The binder in these trials covers a patch on the target where a helix lies beside the edge of a strand, with a loop next to it. The target is a putative acyltransferase, and the sequence shown may be one domain of it. The binder is a nanobody, a single antibody domain that reaches its target mainly through three loops, CDR1, CDR2 and CDR3. Structures and outcomes here are all computed, not measured, so a laboratory test could disagree with any of them.

Target sequence: MSKEIYIRQYLQEDFERLCQIHDPARQEELDLANLSEAFIPLSIAADREGLFDYQILVAEMERFVVGFVAFTDDELAWLYVDREYSRYGIGTALVNVVLKLIDTNDRLEAKKSRESDSFWL

Starting nanobody, the first reference: QVQLQESGGGLVQAGGSLRLSCAVSGIAVDSLDMYWYRQAPGKQRELVAIIGTLNFIYYADSAKGRFTISRDNTKNTVYLQMDNLKPEDTAVYYCNADYGITSYWGQGTQVTVSS

The two are predicted to dock like this:
Amino acid sequence: MSKEIYIRQYLQEDFERLCQIHDPARQEELDLANLSEAFIPLSIAADREGLFDYQILVAEMERFVVGFVAFTDDELAWLYVDREYSRYGIGTALVNVVLKLIDTNDRLEAKKSRESDSFWL
Amino acid sequence: QVQLQESGGGLVQAGGSLRLSCAVSGIAVDSLDMYWYRQAPGKQRELVAIIGTLNFIYYADSAKGRFTISRDNTKNTVYLQMDNLKPEDTAVYYCNADYGITSYWGQGTQVTVSS
């Protein structure tokens, strides 16, 4: 059977691994766009771009972090998958969880907006 | 027509275990992203766990380490094994499935954890 992808919230201990995932993938992305000089490693970019102001999920395979996503209700800001794990659908899995989490929040906010009183029965 | 039916809820003492089942009819369970939600009295419904078509699994923080979602394609059923239950886990538990743009919900099963 195919191996399972476990998606969980980011832990501080993951940060070094996130850098290992992000930096090569981001460099390649920028190189292909002729923007090589724009590369900033995640160790610097996290502070500058407010990575930790986002909700962050990580994907694990066999207890090894292989991808991450950073998002808000309105924005999917960061999505990176370890290049050696590109064939497992990790990016799709991360996006699917994000979309479901956002959808759940939207339904809760919409209920609050429409309800003036006790709709919680 | 797709239908979801939860079972396995009940009254249990804190520290105990329950196994919830979500029987799916009308479609193969492995073609769906399947979800468990719960709603305590006076609170918002919250996501507990996901098992997706690509074998991805997600747990909310409240469930991590204590709950296990699984799928049995032979029985066309999704399970939520709940261990080390706490009074805070008291809620109606719902299974949910998305297929295309349509979302299907069961009627829910009550879980009550006494201290």
């Amino acid at each position: 059977m195919s191996k399972e992808i476990y998606i969980r919230q980011y832990l501080q201990e993951d940060f070094e691994r996130l850098c290992q995932i992000h930096d090569p993938a981001r460099q390649e992305e920028l190189d292909l766009a002729n923007l090589s000089e724009a590369f900033i490693p995640l160790s610097i970019a996290a502070d500058r771009e407010g990575l930790f102001d986002y909700q962050i999920l990580v994907a694990e395979m066999e207890r090894f972090v292989v991808g991450f996503v950073a998002f808000t209700d309105d924005e999917l800001a960061w999505l990176y998958v370890d290049r050696e794990y590109s064939r497992y659908g990790i990016g799709t899995a991360l996006v699917n969880v994000v979309l479901k989490l956002i959808d759940t929040n939207d339904r809760l906010e919409a209920k609050k907006s429409r309800e003036s009183d006790s709709f919680w029965l | 027509q797709v239908q979801l039916q939860e079972s396995g809820g009940g009254l249990v003492q804190a520290g105990g275990s329950l196994r919830l089942s979500c029987a799916v009819s009308g479609i193969a369970v492995d073609s769906l992203d399947m979800y468990w939600y719960r709603q305590a009295p006076g609170k918002q419904r919250e996501l507990v766990a996901i098992i997706g078509t690509l074998n991805f699994i997600y747990y909310a923080d409240s469930a991590k380490g204590r709950f296990t979602i699984s799928r049995d394609n032979t029985k066309n059923t999704v399970y939520l094994q709940m261990d080390n239950l706490k009074p805070e886990d008291t809620a109606v538990y719902y299974c949910n499935a998305d297929y295309g743009i349509t979302s299907y919900w069961g009627q829910g099963t009550q879980v009550t954890v006494s201290s």

Residues are counted straight along each chain, not by an antibody numbering scheme. In the starting model, the binder's CDR2 does most of the work. Phe56 lies against the target's Ile5, Ile7, Ala93, Asn96 and Val97, while the backbones of Asn55 and Ile57 hydrogen-bond with the target's strand. Ile50 and Tyr58 add greasy contact with the helix. From CDR1 and CDR3, Tyr35 and Asp98 both meet the target's Lys100. Each trial changes one or two binder residues in the reference, the best design so far.

Trial 1 is the swap D98N, in CDR3. Predicted affinity falls, and the reference stays as it is. Asp98 forms a salt bridge with the target's Lys100, whereas Asn98 makes only marginal contact with it. The binder's Tyr37 gains a hydrogen bond to the same lysine, but that does not rescue the ranking. Asparagine is close to aspartate in size but has no charge, so the lost charge pairing is the likely reason.

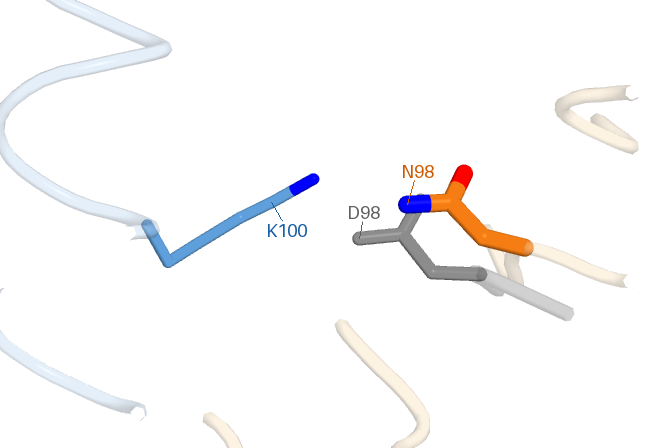
Close-up of D98N with the target's Lys100; the old side chain is gray, the new one orange and the target blue. The close-ups each come from a single predicted structure, whose polar contacts are dashed; some don't hold up in repeat predictions, and the text doesn't count them.

Trial 2 makes the swap F56I in CDR2. The modelled interface deteriorates, and the reference is kept. Phe56 touches five target residues, Ile5, Ile7, Ala93, Asn96 and Val97; Ile56 keeps only Ala93. Neighboring Ile57 picks up contact with the target's Glu4. Isoleucine is smaller than phenylalanine, which probably explains the reduced coverage.

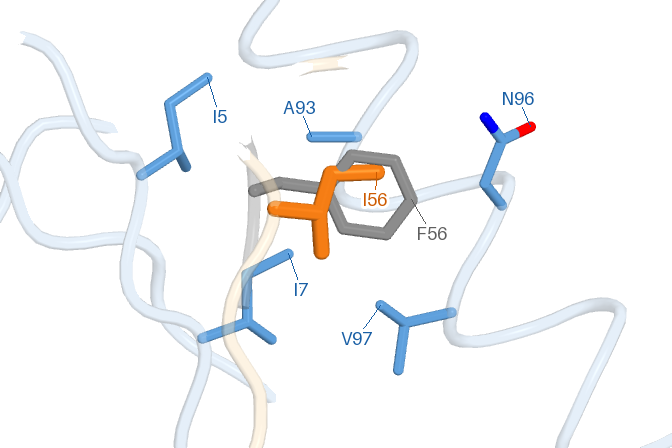
Close-up of F56I with the target's Ile5, Ile7, Ala93, Asn96 and Val97.

Trial 3 pairs two CDR1 swaps, D33N and Y35Q. Predicted affinity rises, and this design becomes the new reference. Residue 33 sits at the margin of the target's Asn96 before and after. Gln35 stays against the target's Lys100, as Tyr35 did, and adds a hydrogen bond to it. Two contacts disappear elsewhere: Tyr37 with Lys100, and Leu54 with Thr92. The new polar contact may help, but the swaps came together and neither can be credited alone.

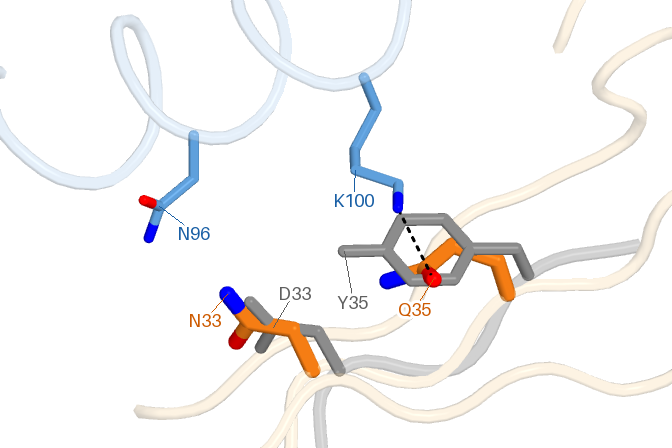
Close-up of Y35Q and D33N with the target's Asn96 and Lys100.

Trial 4 combines I50W in CDR2 with I101F in CDR3. The modelled interface deteriorates badly, so the reference holds. Ile50 rests on the target's Val97 and Lys100, while Ile101 has no steady contact with the target. The model finds no reliable placement for the new design, so its contacts are unknown. Tryptophan is much bulkier than isoleucine and may not fit at position 50, though the pairing leaves that unproven.

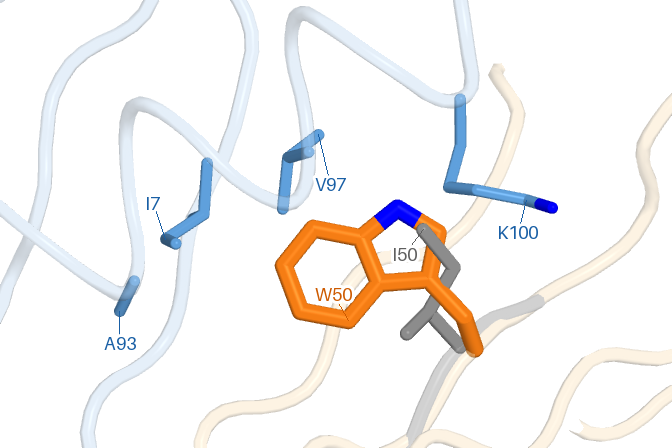
Close-up of I50W, laid onto the earlier design's pose, with the target's Ile7, Ala93, Val97 and Lys100.

Trial 5 brings L54Q and Y58F, both in CDR2. Predicted affinity rises, and the pair is carried forward in a new reference. The contacts hardly change. Residue 54 stays at the fringe of the target's Lys3, Ile5, Tyr88 and Gly89, and residue 58 still lies on Ile7, Val97 and Leu101. Phenylalanine is tyrosine without its hydroxyl, so the greasy contact survives, but the listed contacts do not explain the gain.

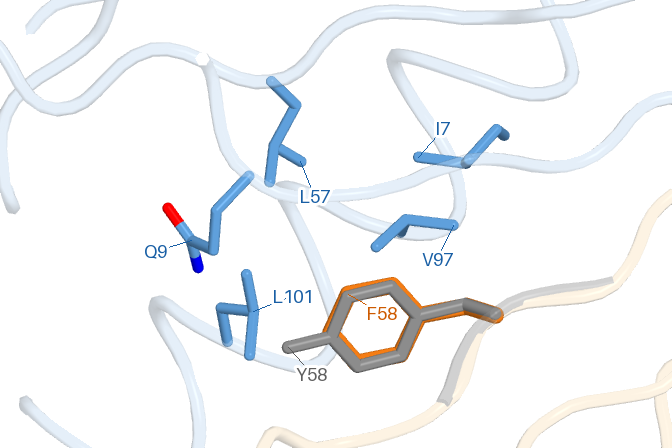
Close-up of Y58F with the target's Ile7, Gln9, Leu57, Val97 and Leu101.

Trial 6 tests N33G, in CDR1, on its own. Predicted affinity falls steeply, and the reference is unchanged. Asn33 has only a light touch on the target's Asn96, and Gly33 has no steady contact at all. Asn55 also loses its contact with Glu4 and its backbone hydrogen bond with Ile5. New contacts from Leu47 to the target's Leu101 and from Tyr59 to its Tyr6 do not make up for this. Glycine has no side chain to offer, but so slight a contact hardly accounts for so large a drop.

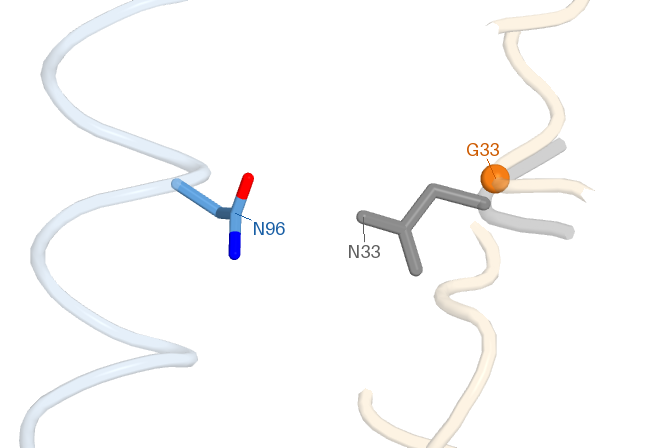
Close-up of N33G with the target's Asn96.

Trial 7 is the single swap F56E, in CDR2. The modelled interface improves, and Glu56 enters the reference. Phe56 covers the target's Ile5, Ile7, Ala93, Asn96 and Val97. Glu56 keeps Ala93 and hydrogen-bonds to Asn96, while Gln54 now reaches Thr92 and Ala93. Asn55 loses its contact with Glu4. A polar side chain gives the target's polar Asn96 a partner, which may be worth more here than the wider greasy contact.

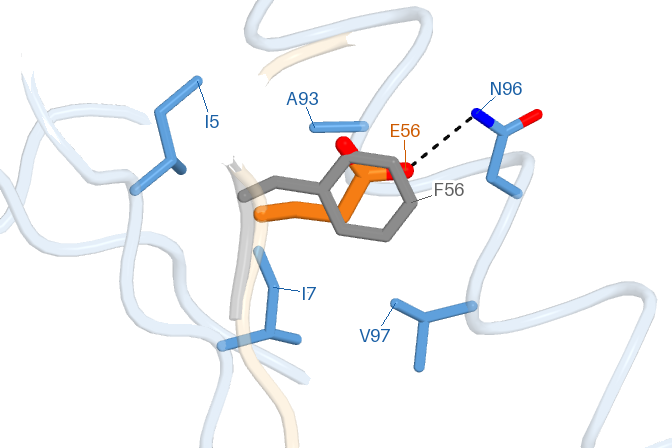
Close-up of F56E with the target's Ile5, Ile7, Ala93, Asn96 and Val97.

Trial 8 joins I57K in CDR2 to D98G in CDR3. Predicted affinity falls sharply, and the reference remains. Ile57 lies on the target's Glu4 and Tyr6 and shares backbone hydrogen bonds with Ile5 and Ile7; Asp98 holds its salt bridge with Lys100. No trustworthy pose emerges for the variant. Glycine cannot supply the charge that pairs with Lys100, a probable part of the loss, but the share of each swap is unknown.

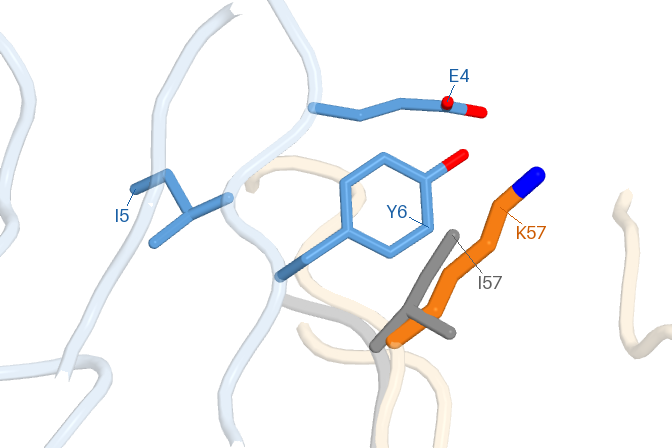
Close-up of I57K, laid onto the earlier design's pose, with the target's Glu4, Ile5 and Tyr6.

Trial 9 puts N33L in CDR1 together with I57W in CDR2. The modelled interface deteriorates severely, leaving the reference in place. The whole binder shifts. Leu33 now lies on the target's Leu76 and Leu79, while Trp57 just grazes Thr92, losing the contacts and backbone hydrogen bonds of Ile57. Ile50 loses Val97, and Gln54 loses Thr92 and Ala93. Greasy Leu33 may favor the leucines elsewhere, but either swap could have caused the move.

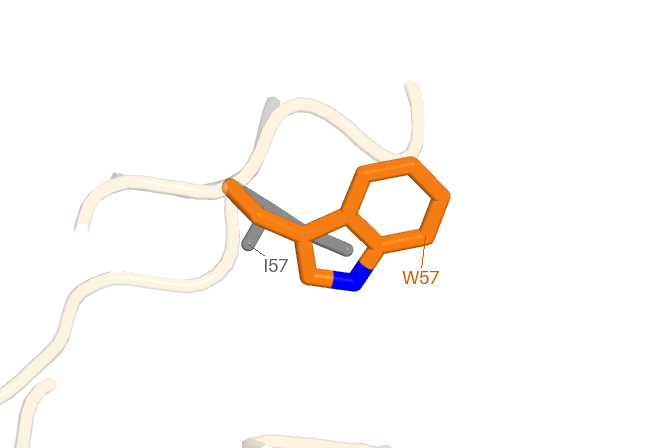
Close-up of I57W, with the old binder laid onto the new pose; no target residue is close enough to be drawn.

Trial 10 couples Q35W in CDR1 with D98F in CDR3. Predicted affinity falls by a wide margin, and the reference stands. Gln35 and Asp98 both meet the target's Lys100, the latter through a salt bridge. The new contacts cannot be read, for want of a dependable pose. Phenylalanine has no charge to offer the lysine, which probably hurts, whatever Trp35 contributes.

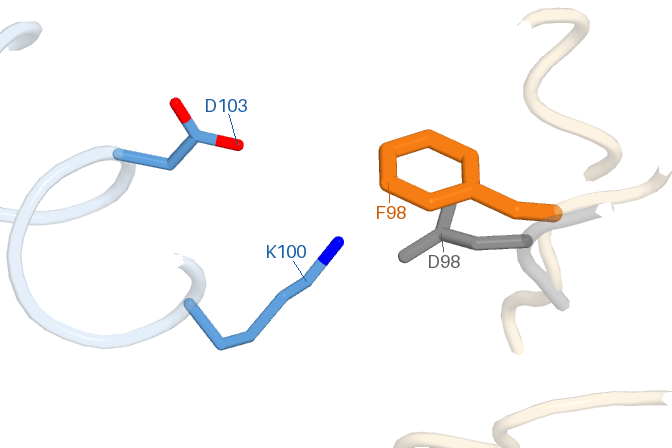
Close-up of D98F, laid onto the earlier design's pose, with the target's Lys100 and Asp103.

Trial 11 makes T53V and F58N, both in CDR2. The outcome is a large drop in predicted affinity, and neither swap is kept. Thr53 is only at the edge of the target's Asn96, whereas Phe58 lies on Ile7, Val97 and Leu101. The variant has no pose worth trusting. Asparagine is polar and a poor match for that greasy surface, so F58N is the likelier culprit, though not an isolated one.

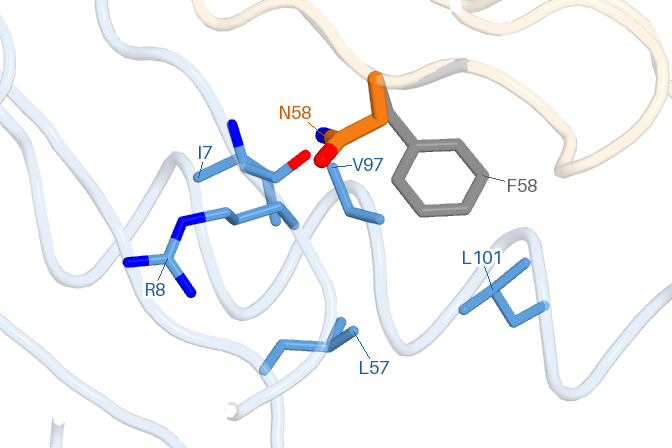
Close-up of F58N, laid onto the earlier design's pose, with the target's Ile7, Arg8, Leu57, Val97 and Leu101.

Trial 12 changes CDR2 twice, with E56D and F58A. The modelled interface deteriorates greatly, and the reference is retained. Glu56 has its hydrogen bond to the target's Asn96 and its contact with Ala93; Phe58 covers Ile7, Val97 and Leu101. How the new residues sit is uncertain. Alanine is far smaller than phenylalanine and probably leaves much of that surface uncovered, but the two effects cannot be separated here.

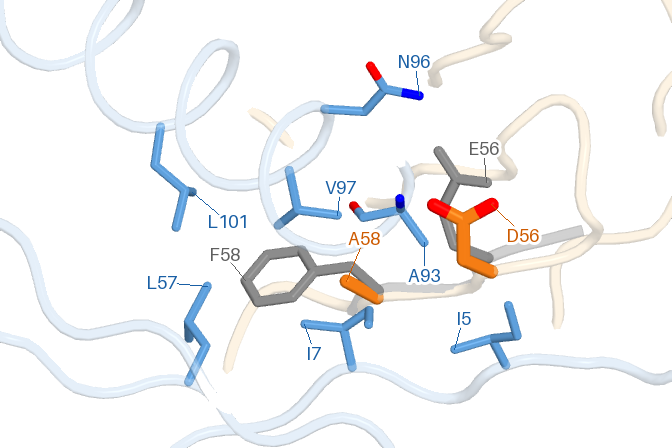
Close-up of E56D and F58A, laid onto the earlier design's pose, with the target's Ile5, Ile7, Leu57, Ala93, Asn96, Val97 and Leu101.

Trial 13 takes F58L in CDR2 with N96S in CDR3. Predicted affinity falls heavily, so the reference does not move. Phe58 has its usual greasy partners, Ile7, Val97 and Leu101, and the binder's own Asn96 just brushes the target's Lys100. Again the model is unsure where the binder goes. Leucine is greasy but lacks the aromatic ring, which may matter, although N96S could share the blame.

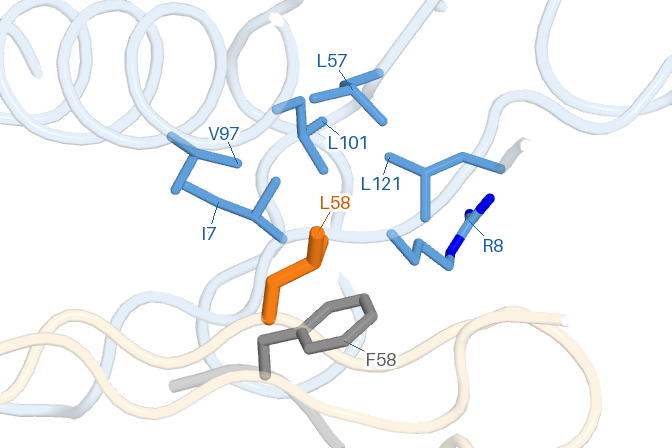
Close-up of F58L with the target's Ile7, Arg8, Leu57, Val97, Leu101 and Leu121.

Trial 14 sets I50Q in CDR2 beside D98L in CDR3. The modelled interface is much worse, and the reference is untouched. Ile50 lies on the target's Val97 and Lys100, and Asp98 pairs with that lysine. The new pose is too doubtful to interpret. Leucine, like the other uncharged residues tried at 98, cannot form the salt bridge, a likely cost that the pairing leaves unmeasured.

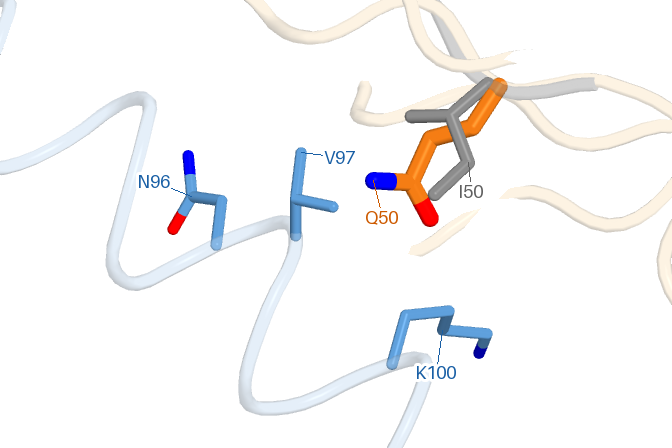
Close-up of I50Q, laid onto the earlier design's pose, with the target's Asn96, Val97 and Lys100.

Trial 15 returns to E56D, this time alone. Predicted affinity falls a long way, and Glu56 stays in the reference. Asp56 still touches the target's Ala93 but loses the hydrogen bond to Asn96, and Gln54 loses Ala93 too. Aspartate carries the same charge on a shorter side chain, so reach is the probable problem.

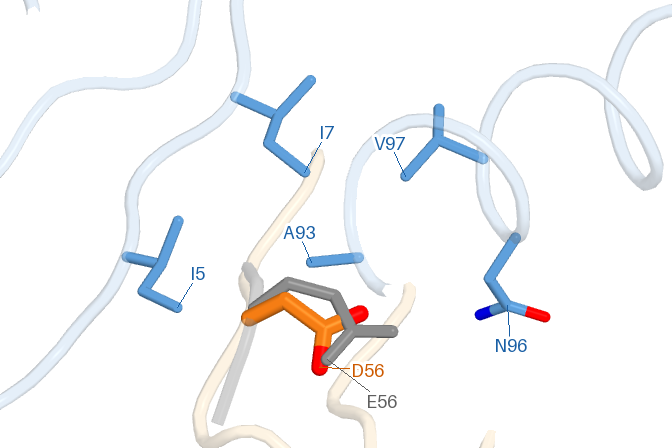
Close-up of E56D with the target's Ile5, Ile7, Ala93, Asn96 and Val97.

Trial 16 joins Q35E in CDR1 to N55F in CDR2. The modelled interface deteriorates, and the reference carries on. Glu35 keeps its contact with the target's Lys100 and gains a salt bridge, while Phe55 keeps the backbone hydrogen bond with Ile5. On contacts alone this looks like a gain, so they do not explain the result, and neither swap can be singled out.

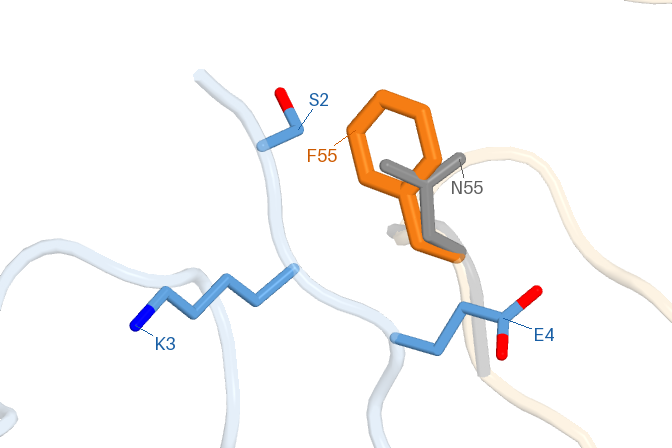
Close-up of N55F with the target's Ser2, Lys3 and Glu4.

Trial 17 isolates position 50 with I50S, in CDR2. Predicted affinity falls far below the reference, which is kept. Ile50 rests on the target's Val97 and Lys100; Ser50 has no steady contact. Nearby, the Asn55 side chain hydrogen-bonds to the backbone of Lys3 and touches Glu4, and Glu56 reaches Ile5, yet the ranking still drops. Serine is small and polar, probably too little to replace the greasy contact.

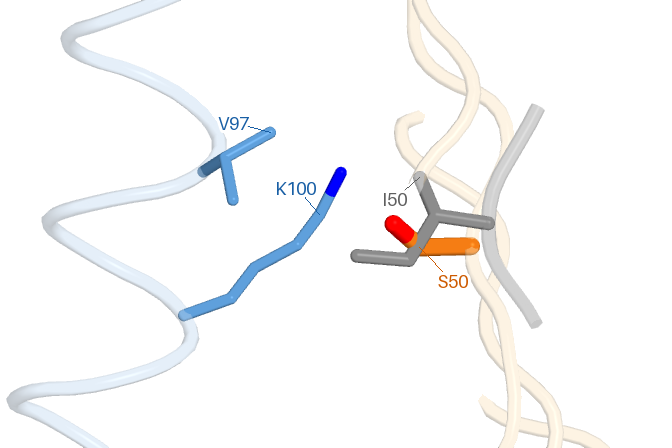
Close-up of I50S with the target's Val97 and Lys100.

Trial 18 applies Q54L and E56F, both in CDR2. Predicted affinity falls, and the reference is not replaced. Leu54 gives up the target's Thr92 and Ala93 for glancing contact with Lys3, Ile5, Tyr88 and Gly89. Phe56 regains Ile5, Ile7 and Val97 but has no hydrogen bond to Asn96. Phenylalanine's side chain has no polar group to offer that asparagine, a plausible cost, though Q54L may contribute.

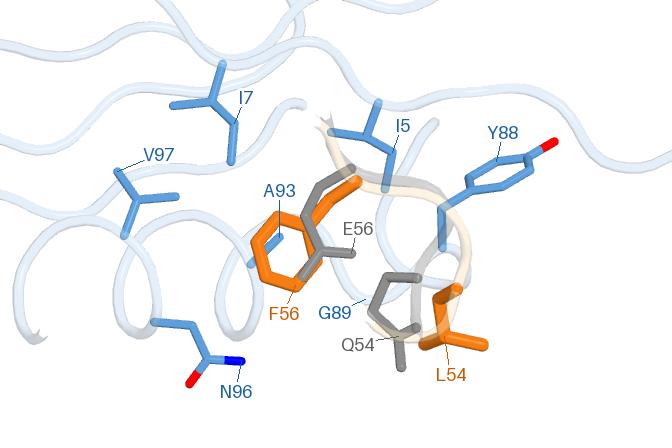
Close-up of E56F and Q54L with the target's Ile5, Ile7, Tyr88, Gly89, Ala93, Asn96 and Val97.

Trial 19 swaps neighbors in CDR2, E56Y and I57H. The modelled interface deteriorates, and the reference survives. Tyr56 touches the target's Ile5, Ile7, Ala93 and Val97 and keeps a hydrogen bond to Asn96. His57 preserves every listed contact of Ile57. What goes missing is Gln54's contact with Thr92 and Ala93; tyrosine's bulk may crowd it out, but I57H could also matter.

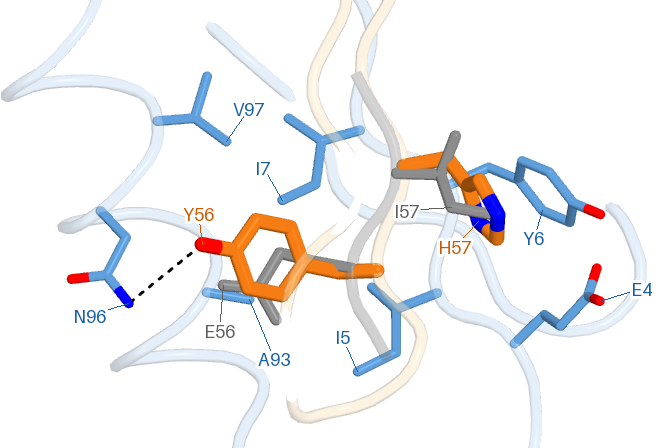
Close-up of E56Y and I57H with the target's Glu4, Ile5, Tyr6, Ile7, Ala93, Asn96 and Val97.

The best design overall is therefore the one from trial 7, with D33N, Y35Q, L54Q, F56E and Y58F together. It ranks far better than the starting nanobody, and its predicted interface is confident.

Best design: QVQLQESGGGLVQAGGSLRLSCAVSGIAVDSLNMQWYRQAPGKQRELVAIIGTQNEIFYADSAKGRFTISRDNTKNTVYLQMDNLKPEDTAVYYCNADYGITSYWGQGTQVTVSS

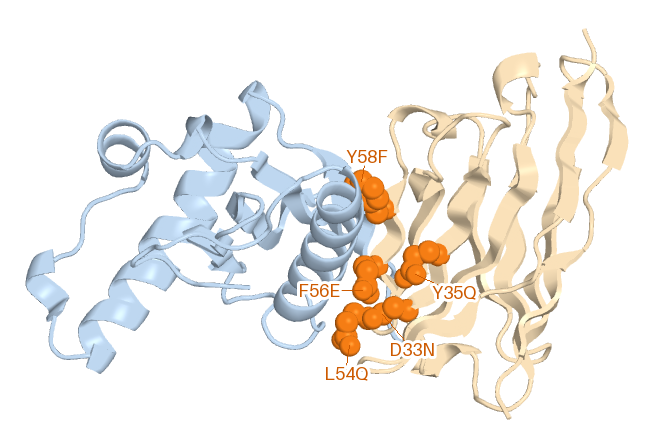
The whole final complex, with the target pale blue, the binder pale orange and the side chains that differ from the start as orange spheres.

What the predictions favor is a CDR2 that combines greasy anchors with one well-placed polar group. Position 50 wants isoleucine against the target's Val97 and Lys100: serine alone fails badly, and tryptophan and glutamine fail in pairs. Position 58 wants a large aromatic on Ile7, Val97 and Leu101; phenylalanine arrives in a winning pair, while asparagine, alanine and leucine all sink, each with a partner swap. Position 56 wants glutamate, long enough to reach the target's Asn96; aspartate alone is much worse, and phenylalanine gives way to glutamate in a clean comparison. Isoleucine is best left at 57, where lysine, tryptophan and histidine all accompany losses, though never alone. Around the target's Lys100, the binder's Asp98 should keep its negative charge, since even asparagine alone costs predicted affinity. Glutamine at 35 and 54 belongs to the best design, but its separate worth is untested. Asn33 is better not cut back to glycine, even though its visible contact is slight. Above all, avoid judging a swap by its number of contacts: Glu56 touches less than Phe56 and still ranks higher.